Binding a cyanobacterial HTH domain-containing protein with a minibinder

The surface that the binder covered on this target, an HTH domain-containing protein from Cyanophyceae, was made up of helices near the start and middle of the chain and strands near its end. The binder was a miniprotein of 87 residues. All structures and outcomes below were predicted computationally, and none was tested by experiment.

Target sequence: MSRHLERLLQLDTLIRSNQRYTAGGLALAVERSDRTVRSDLAFLRDRLNAPLLYSKTKGYHYTDPDWRLPSITLTLFNHSGQRKIITLA

Starting binder: SNVVPAGNGIYELLLRLPDERGELIVTIPYPRSAEELVEEFAEEIIEEVVRAARELGASEEQLREIIRQVREFIAEVRERRDRRRRQ

A model of the two together, with the target as the first chain:
């Protein structure tokens, strides 16, 4: 799994934890620059349609707690019926 | 093309290899934000597919064909997304 994808998954977990993270707090937690984390947050919000907001009282949080990071499932079979299932995100 | 809509915004790729080593079924569930994930992580998808195909006994020739077809699938996902943005 790429470090970018791993970082998005980490950020999603931290945001759901409801621990009042600022962008700087998230950056410290995932060991990346503020700029990188702000770019990741923009990716979540703008391209993945995450309902992400910041407020002083809640930090970064999802306004819809039922929203989930999208996932992709790949299934491969061979002619003998053996299979592999790959899930991303 | 092996990319067909499955209704409800789901894409399926059926990859059938010439010597019957496998079929690849790729499902992109609704909502459409999964298309953005496919585009952003295209190379990770290819790496995971290749790894899985090797574990299922794919030859080097089959791996080259798998990579080609997965890349075509990714390109089709991107093109369909781009058409929707123009509407």

Edits always refer to the binder. Each variant was made from the running best, initially the starting design, and compared with it.

1. E44S made no appreciable difference to the calculation. Glu44, in the binder's first helix, had hydrogen-bonded to the target's Ser2 and rested against it, whereas the shorter serine only grazed it. That hydrogen bond therefore seemed dispensable. The starting design remained the running best.

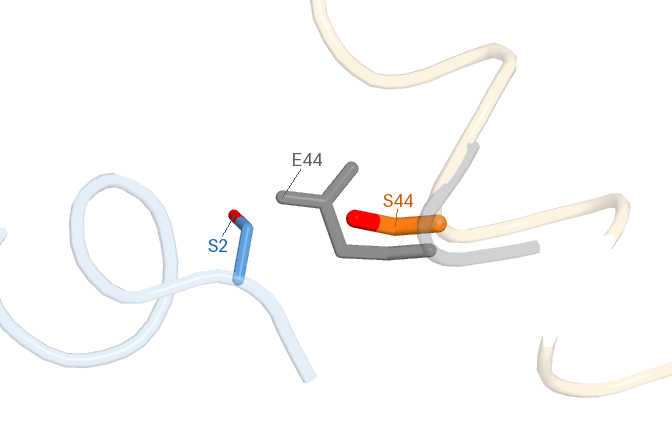
E44S beside target Ser2, with the old side chain in gray, the new one in orange and the target in blue. In every panel, a dashed line is a polar contact in that particular model; the discussion ignores those that don't recur across predictions.

2. L37V was disfavored by the calculation and was dropped. Leu37, also in the first helix, had packed against the target's Ile72. Valine kept that contact and added the target's Pro70, so the contacts alone did not explain the result. The smaller side chain may have filled this hydrophobic site less well.

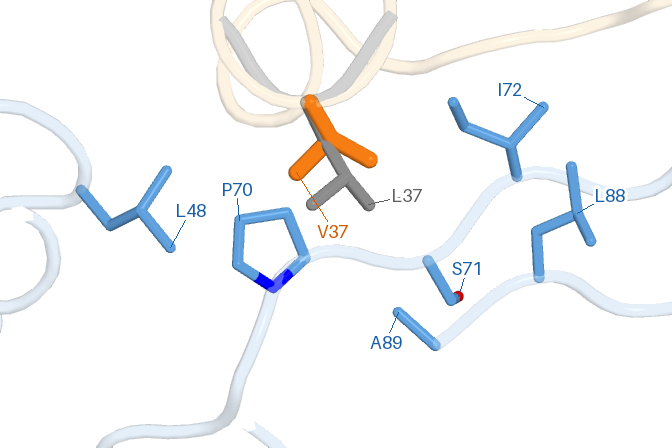
L37V among target residues including Pro70 and Ile72.

3. With L56V, the modelled interface deteriorated. Leu56 of the first helix had lain against the target's Leu76, Phe77, Gln82, Arg83 and Lys84. Valine preserved the backbone hydrogen bond to the target's Asn78 but packed only against Leu76, probably because it was too short to span the patch. Leucine stayed.

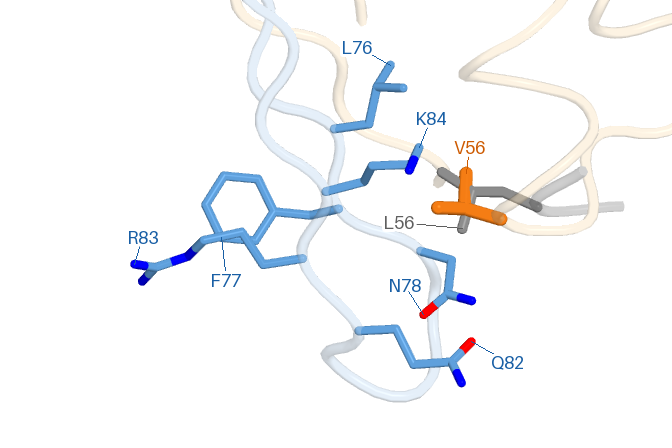
L56V with target Leu76, Phe77, Asn78 and Gln82 to Lys84.

4. The calculation favored Y30F. Tyr30, on the binder's second strand, had made no lasting contact with the target, while phenylalanine packed against the target's Ile72. Removing the hydroxyl presumably made the ring a better neighbor for this nonpolar side chain. This variant became the running best.

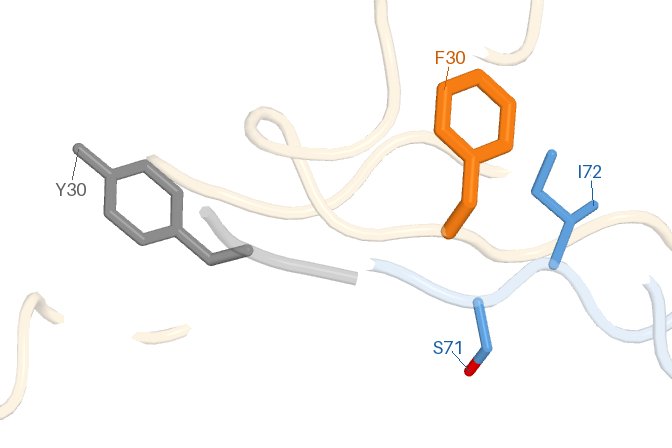
Y30F near target Ser71 and Ile72, with the old binder laid onto the new pose.

5. L56M was disfavored, and the running best kept its leucine. Methionine retained the contacts of Leu56 and also packed against the target's Phe77 and Asn78. Elsewhere some contacts formed and others broke, including the packing of binder Val38 on target Ile72. These changes gave no clear explanation, although the more flexible methionine may have fitted less snugly.

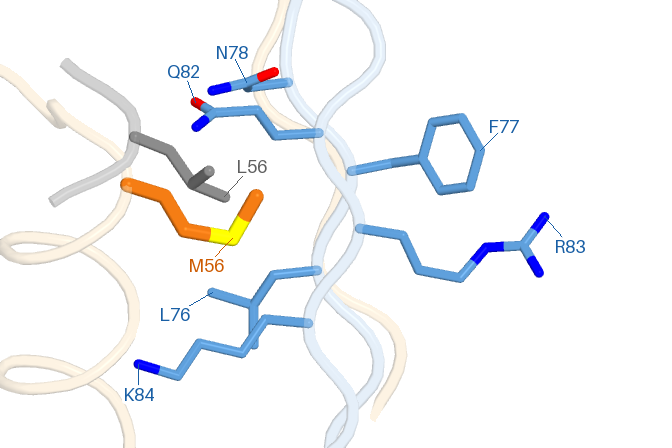
L56M with target Leu76 to Asn78 and Gln82 to Lys84.

6. T27G caused the modelled interface to deteriorate sharply and was discarded. Thr27, on the second strand, had formed a backbone hydrogen bond with the target's Thr75. Glycine merely brushed Thr73 to Thr75, and the backbone bond from binder Glu23 to target His79 vanished too. Threonine suits an extended strand and glycine is very flexible, so the edit probably loosened the pairing between binder and target strands.

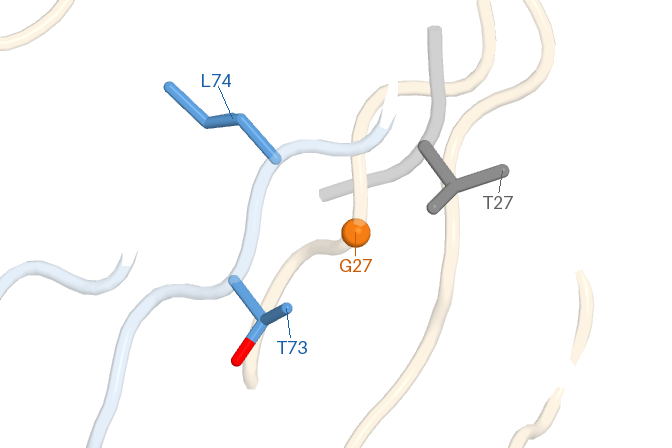
T27G near target Thr73 and Leu74, with the old binder laid onto the new pose.

7. The calculation disfavored L56T, which was not kept. Threonine held the backbone bond to the target's Asn78 and packed against Leu76 and Asn78, but gave up leucine's contacts with Gln82, Arg83 and Lys84. Binder Ala52 and Glu55 also stopped packing on Lys84. Together with valine and methionine, this suggested that the site preferred leucine's particular combination of reach and shape.

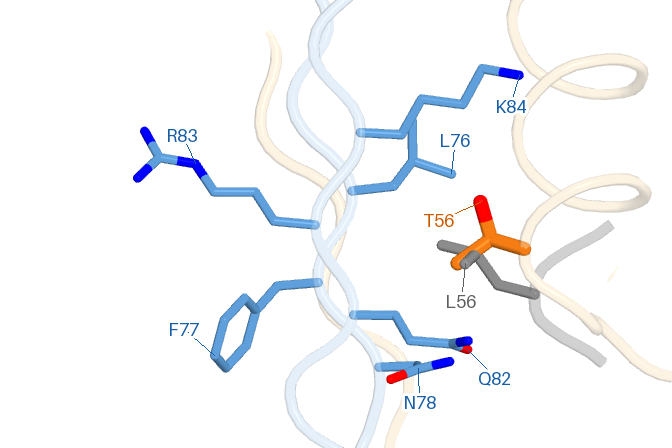
L56T with target Leu76 to Asn78 and Gln82 to Lys84.

8. The modelled interface deteriorated with I28W, so isoleucine was retained. Ile28, on the second strand, had packed against the target's Leu74; tryptophan found no steady partner, and the pose shifted. Backbone bonds from binder Glu23 and Ile25 to target His79 and Phe77 were lost, while binder Gly9 and Tyr11 formed new ones at target Ser71 and Thr73. The indole was probably too bulky for the original arrangement.

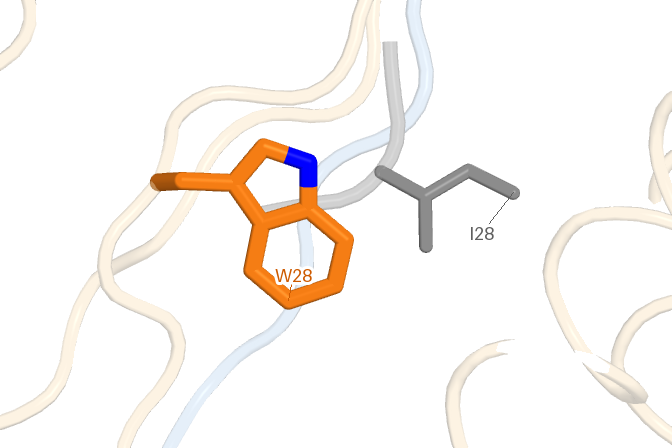
I28W, with the old binder laid onto the new pose and no target residue close enough to draw.

9. E23Q was disfavored and set aside. Glu23, on the second strand, had made a backbone hydrogen bond to the target's His79, but glutamine only skimmed Phe77. Binder Phe30 also lost its contact with target Ile72. Since either residue could supply the same backbone bond, the effect of removing the charge was probably indirect, and the contacts did not reveal how it arose.

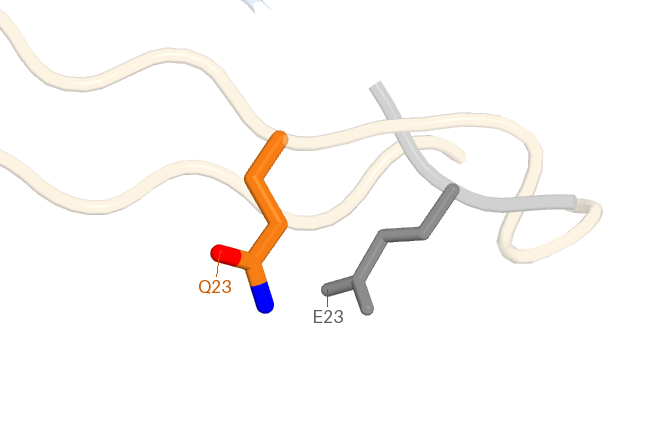
E23Q, with the old binder laid onto the new pose and no target residue within drawing range.

10. With L37F, the modelled interface improved. Leu37 had by then been touching the target's Leu48 and Ile72, and phenylalanine extended this to Leu5, Pro70 and Ala89. Binder Glu40 also gained a hydrogen bond to target His4. The larger ring appeared to fill a hydrophobic hollow between the target's helices and strands, consistent with the poorer showing of valine. The edit joined Y30F in the running best.

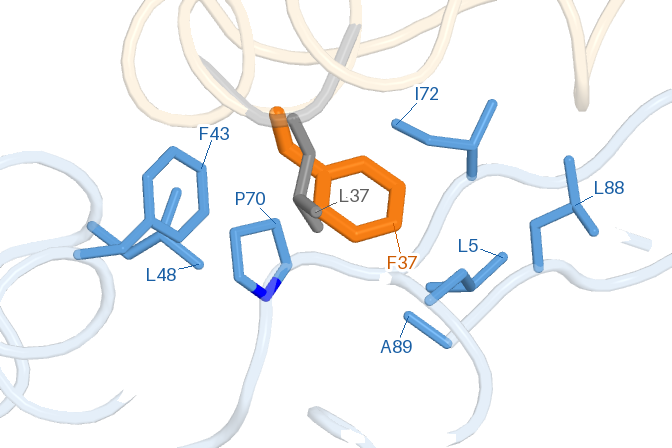
L37F among target residues including Leu5, Leu48, Pro70, Ile72 and Ala89.

11. F41Y was strongly disfavored and went no further. Phe41, in the first helix, had packed against the target's His4, Leu5 and Leu8. Tyrosine hydrogen-bonded to His4 and touched the target's Phe43, but lost Leu8, and binder Val38 came away from target Ile72. The hydroxyl likely displaced the ring from a nonpolar seat, at a cost the new hydrogen bond did not repay.

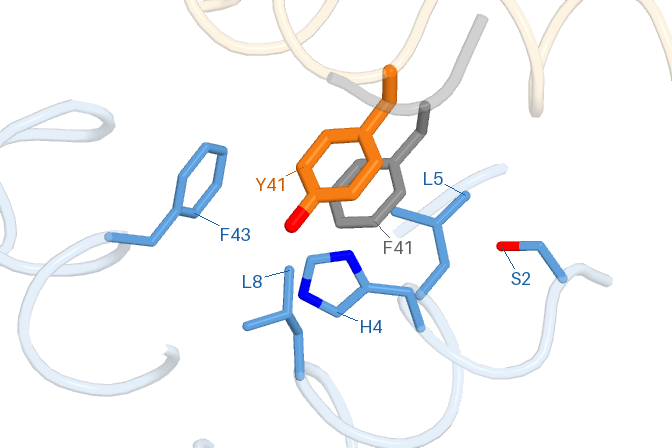
F41Y with target Ser2, His4, Leu5, Leu8 and Phe43.

12. P29R and E36D, made together, were favored by the calculation. On the second strand, Pro29 had only lightly touched the target's Ile72 and Thr73, whereas arginine formed a backbone hydrogen bond with Thr73. Proline lacks an amide hydrogen, so replacing it may have allowed the strand pairing to extend. In the first helix, Asp36 kept the packing and salt bridge that Glu36 had made with the target's Arg47. Neither edit was tested alone, so neither could be given the credit. Both entered the running best.

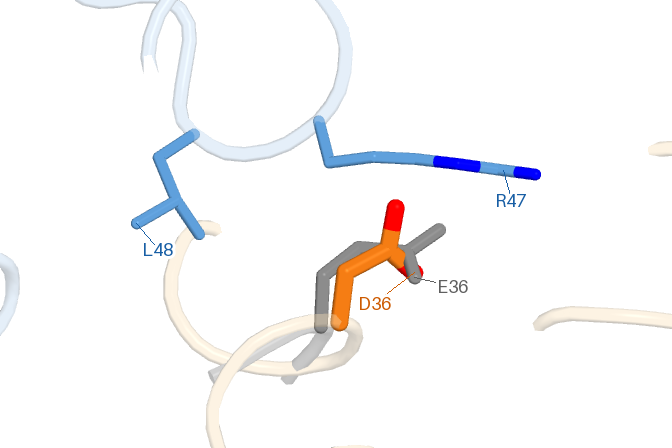
E36D beside target Arg47 and Leu48.

13. E44I left the modelled interface about as good as before, and was not adopted. Isoleucine still touched the target's Ser2 but lost the hydrogen bond to it, along with glutamate's packing on the target's Leu5. As with serine, the position appeared to contribute little.

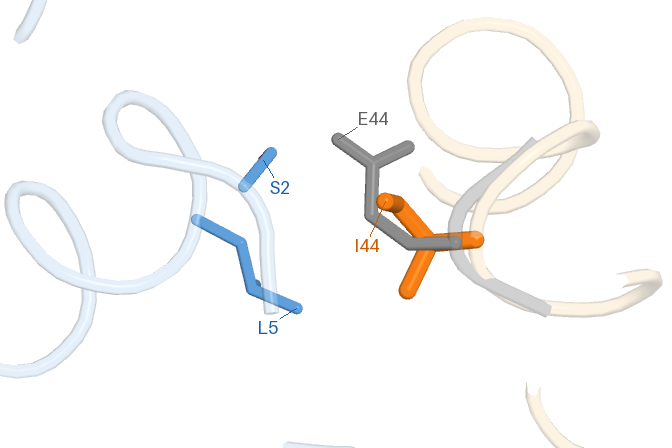
E44I with target Ser2 and Leu5.

14. The calculation was essentially indifferent to E40Q. Like Glu40 in the first helix, glutamine hydrogen-bonded to the target's His4 and packed against His4 and Phe43. An amide of similar size apparently served as well as the carboxylate. The running best was unchanged.

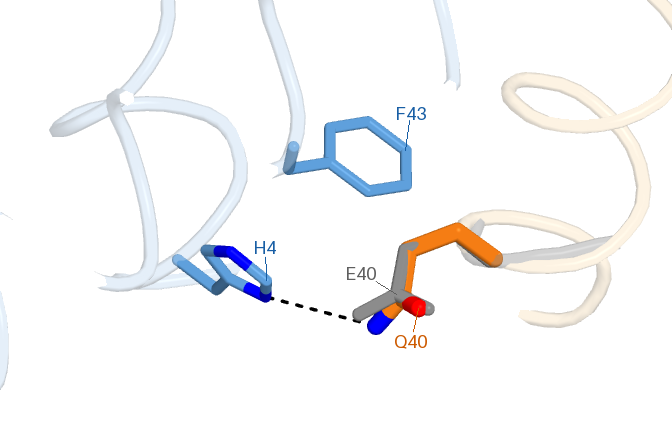
E40Q with target His4 and Phe43.

15. When F37R was combined with E55L, the modelled interface deteriorated severely, and neither edit was kept. Arginine held none of the contacts Phe37 had made in the hydrophobic hollow, and binder Asp36 lost its salt bridge to target Arg47. Farther along the helix, Leu55 still packed against the target's Lys84 but could not form the salt bridge of Glu55. A charge at a nonpolar site was a plausible cause, though the two effects could not be separated.

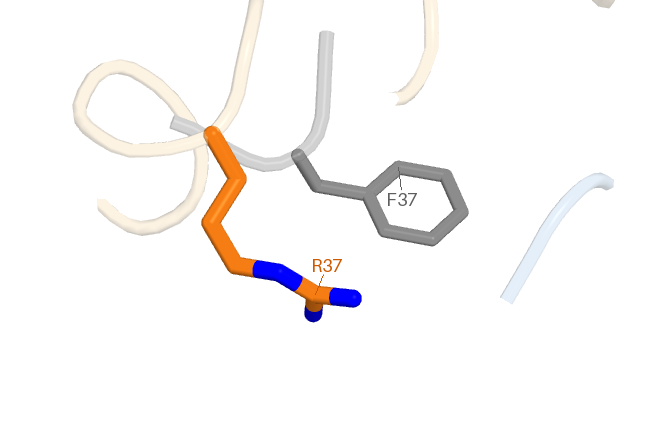
F37R, with the old binder laid onto the new pose and no target residue near enough to draw.

16. E48A was neither favored nor disfavored to any notable degree. Glu48, in the first helix, had packed against the target's Leu88, while alanine made only glancing contact with Leu74, Ile86 and Leu88. The long side chain seemed to add little, and the running best stood.

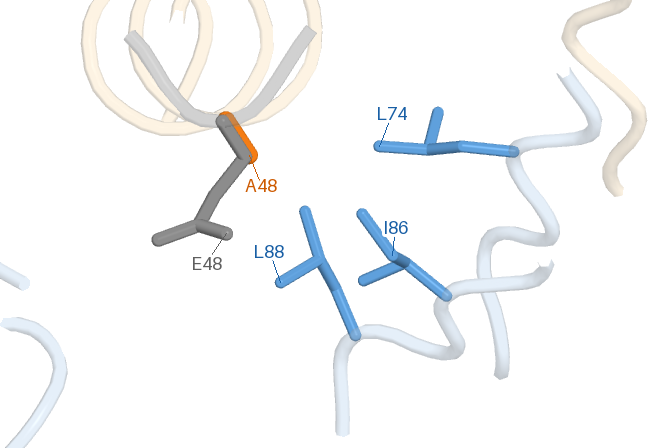
E48A with target Leu74, Ile86 and Leu88.

The best design overall was variant 12, carrying P29R, Y30F, E36D and L37F. The calculation strongly favored it over the starting design, and its interface was predicted with confidence.

Final binder: SNVVPAGNGIYELLLRLPDERGELIVTIRFPRSAEDFVEEFAEEIIEEVVRAARELGASEEQLREIIRQVREFIAEVRERRDRRRRQ

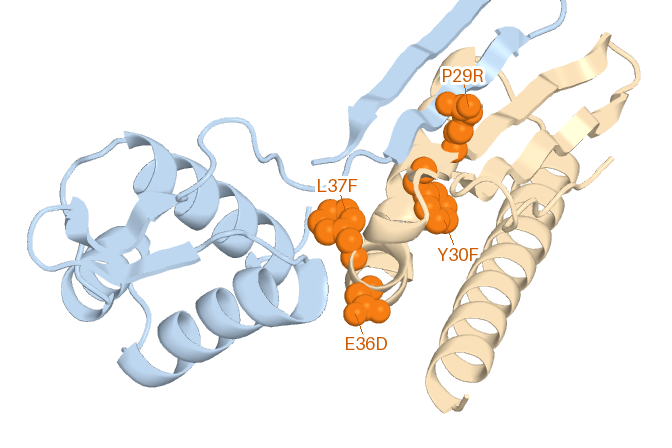
The final complex, with the target in pale blue, the binder in pale orange and the side chains that differ from the start as orange spheres.

For this target, the predictions favored a binder strand paired with the target's, through backbone bonds from binder positions 23, 25, 27 and 29 to target His79, Phe77, Thr75 and Thr73. Along that strand they preferred Glu23, the strand-forming Thr27, the moderately sized Ile28 against target Leu74, and Phe30 against target Ile72. Glutamine at 23, glycine at 27 and tryptophan at 28 were changes to avoid.

On the binder's helix, the predictions favored nonpolar rings at 37 and 41, facing the region around target Leu5, and leucine at 56 against target Leu76. They disfavored a small side chain at 37, a ring hydroxyl at 41, and valine, threonine or methionine at 56. The best design also had acidic residues at 36 and 55, opposite target Arg47 and Lys84, though their separate worth was untested, and arginine at 37 was disfavored in combination with leucine at 55. Positions 40, 44 and 48 tolerated the replacements tried, so predicted binding seemed to rest chiefly on strand pairing and well-fitted hydrophobic side chains.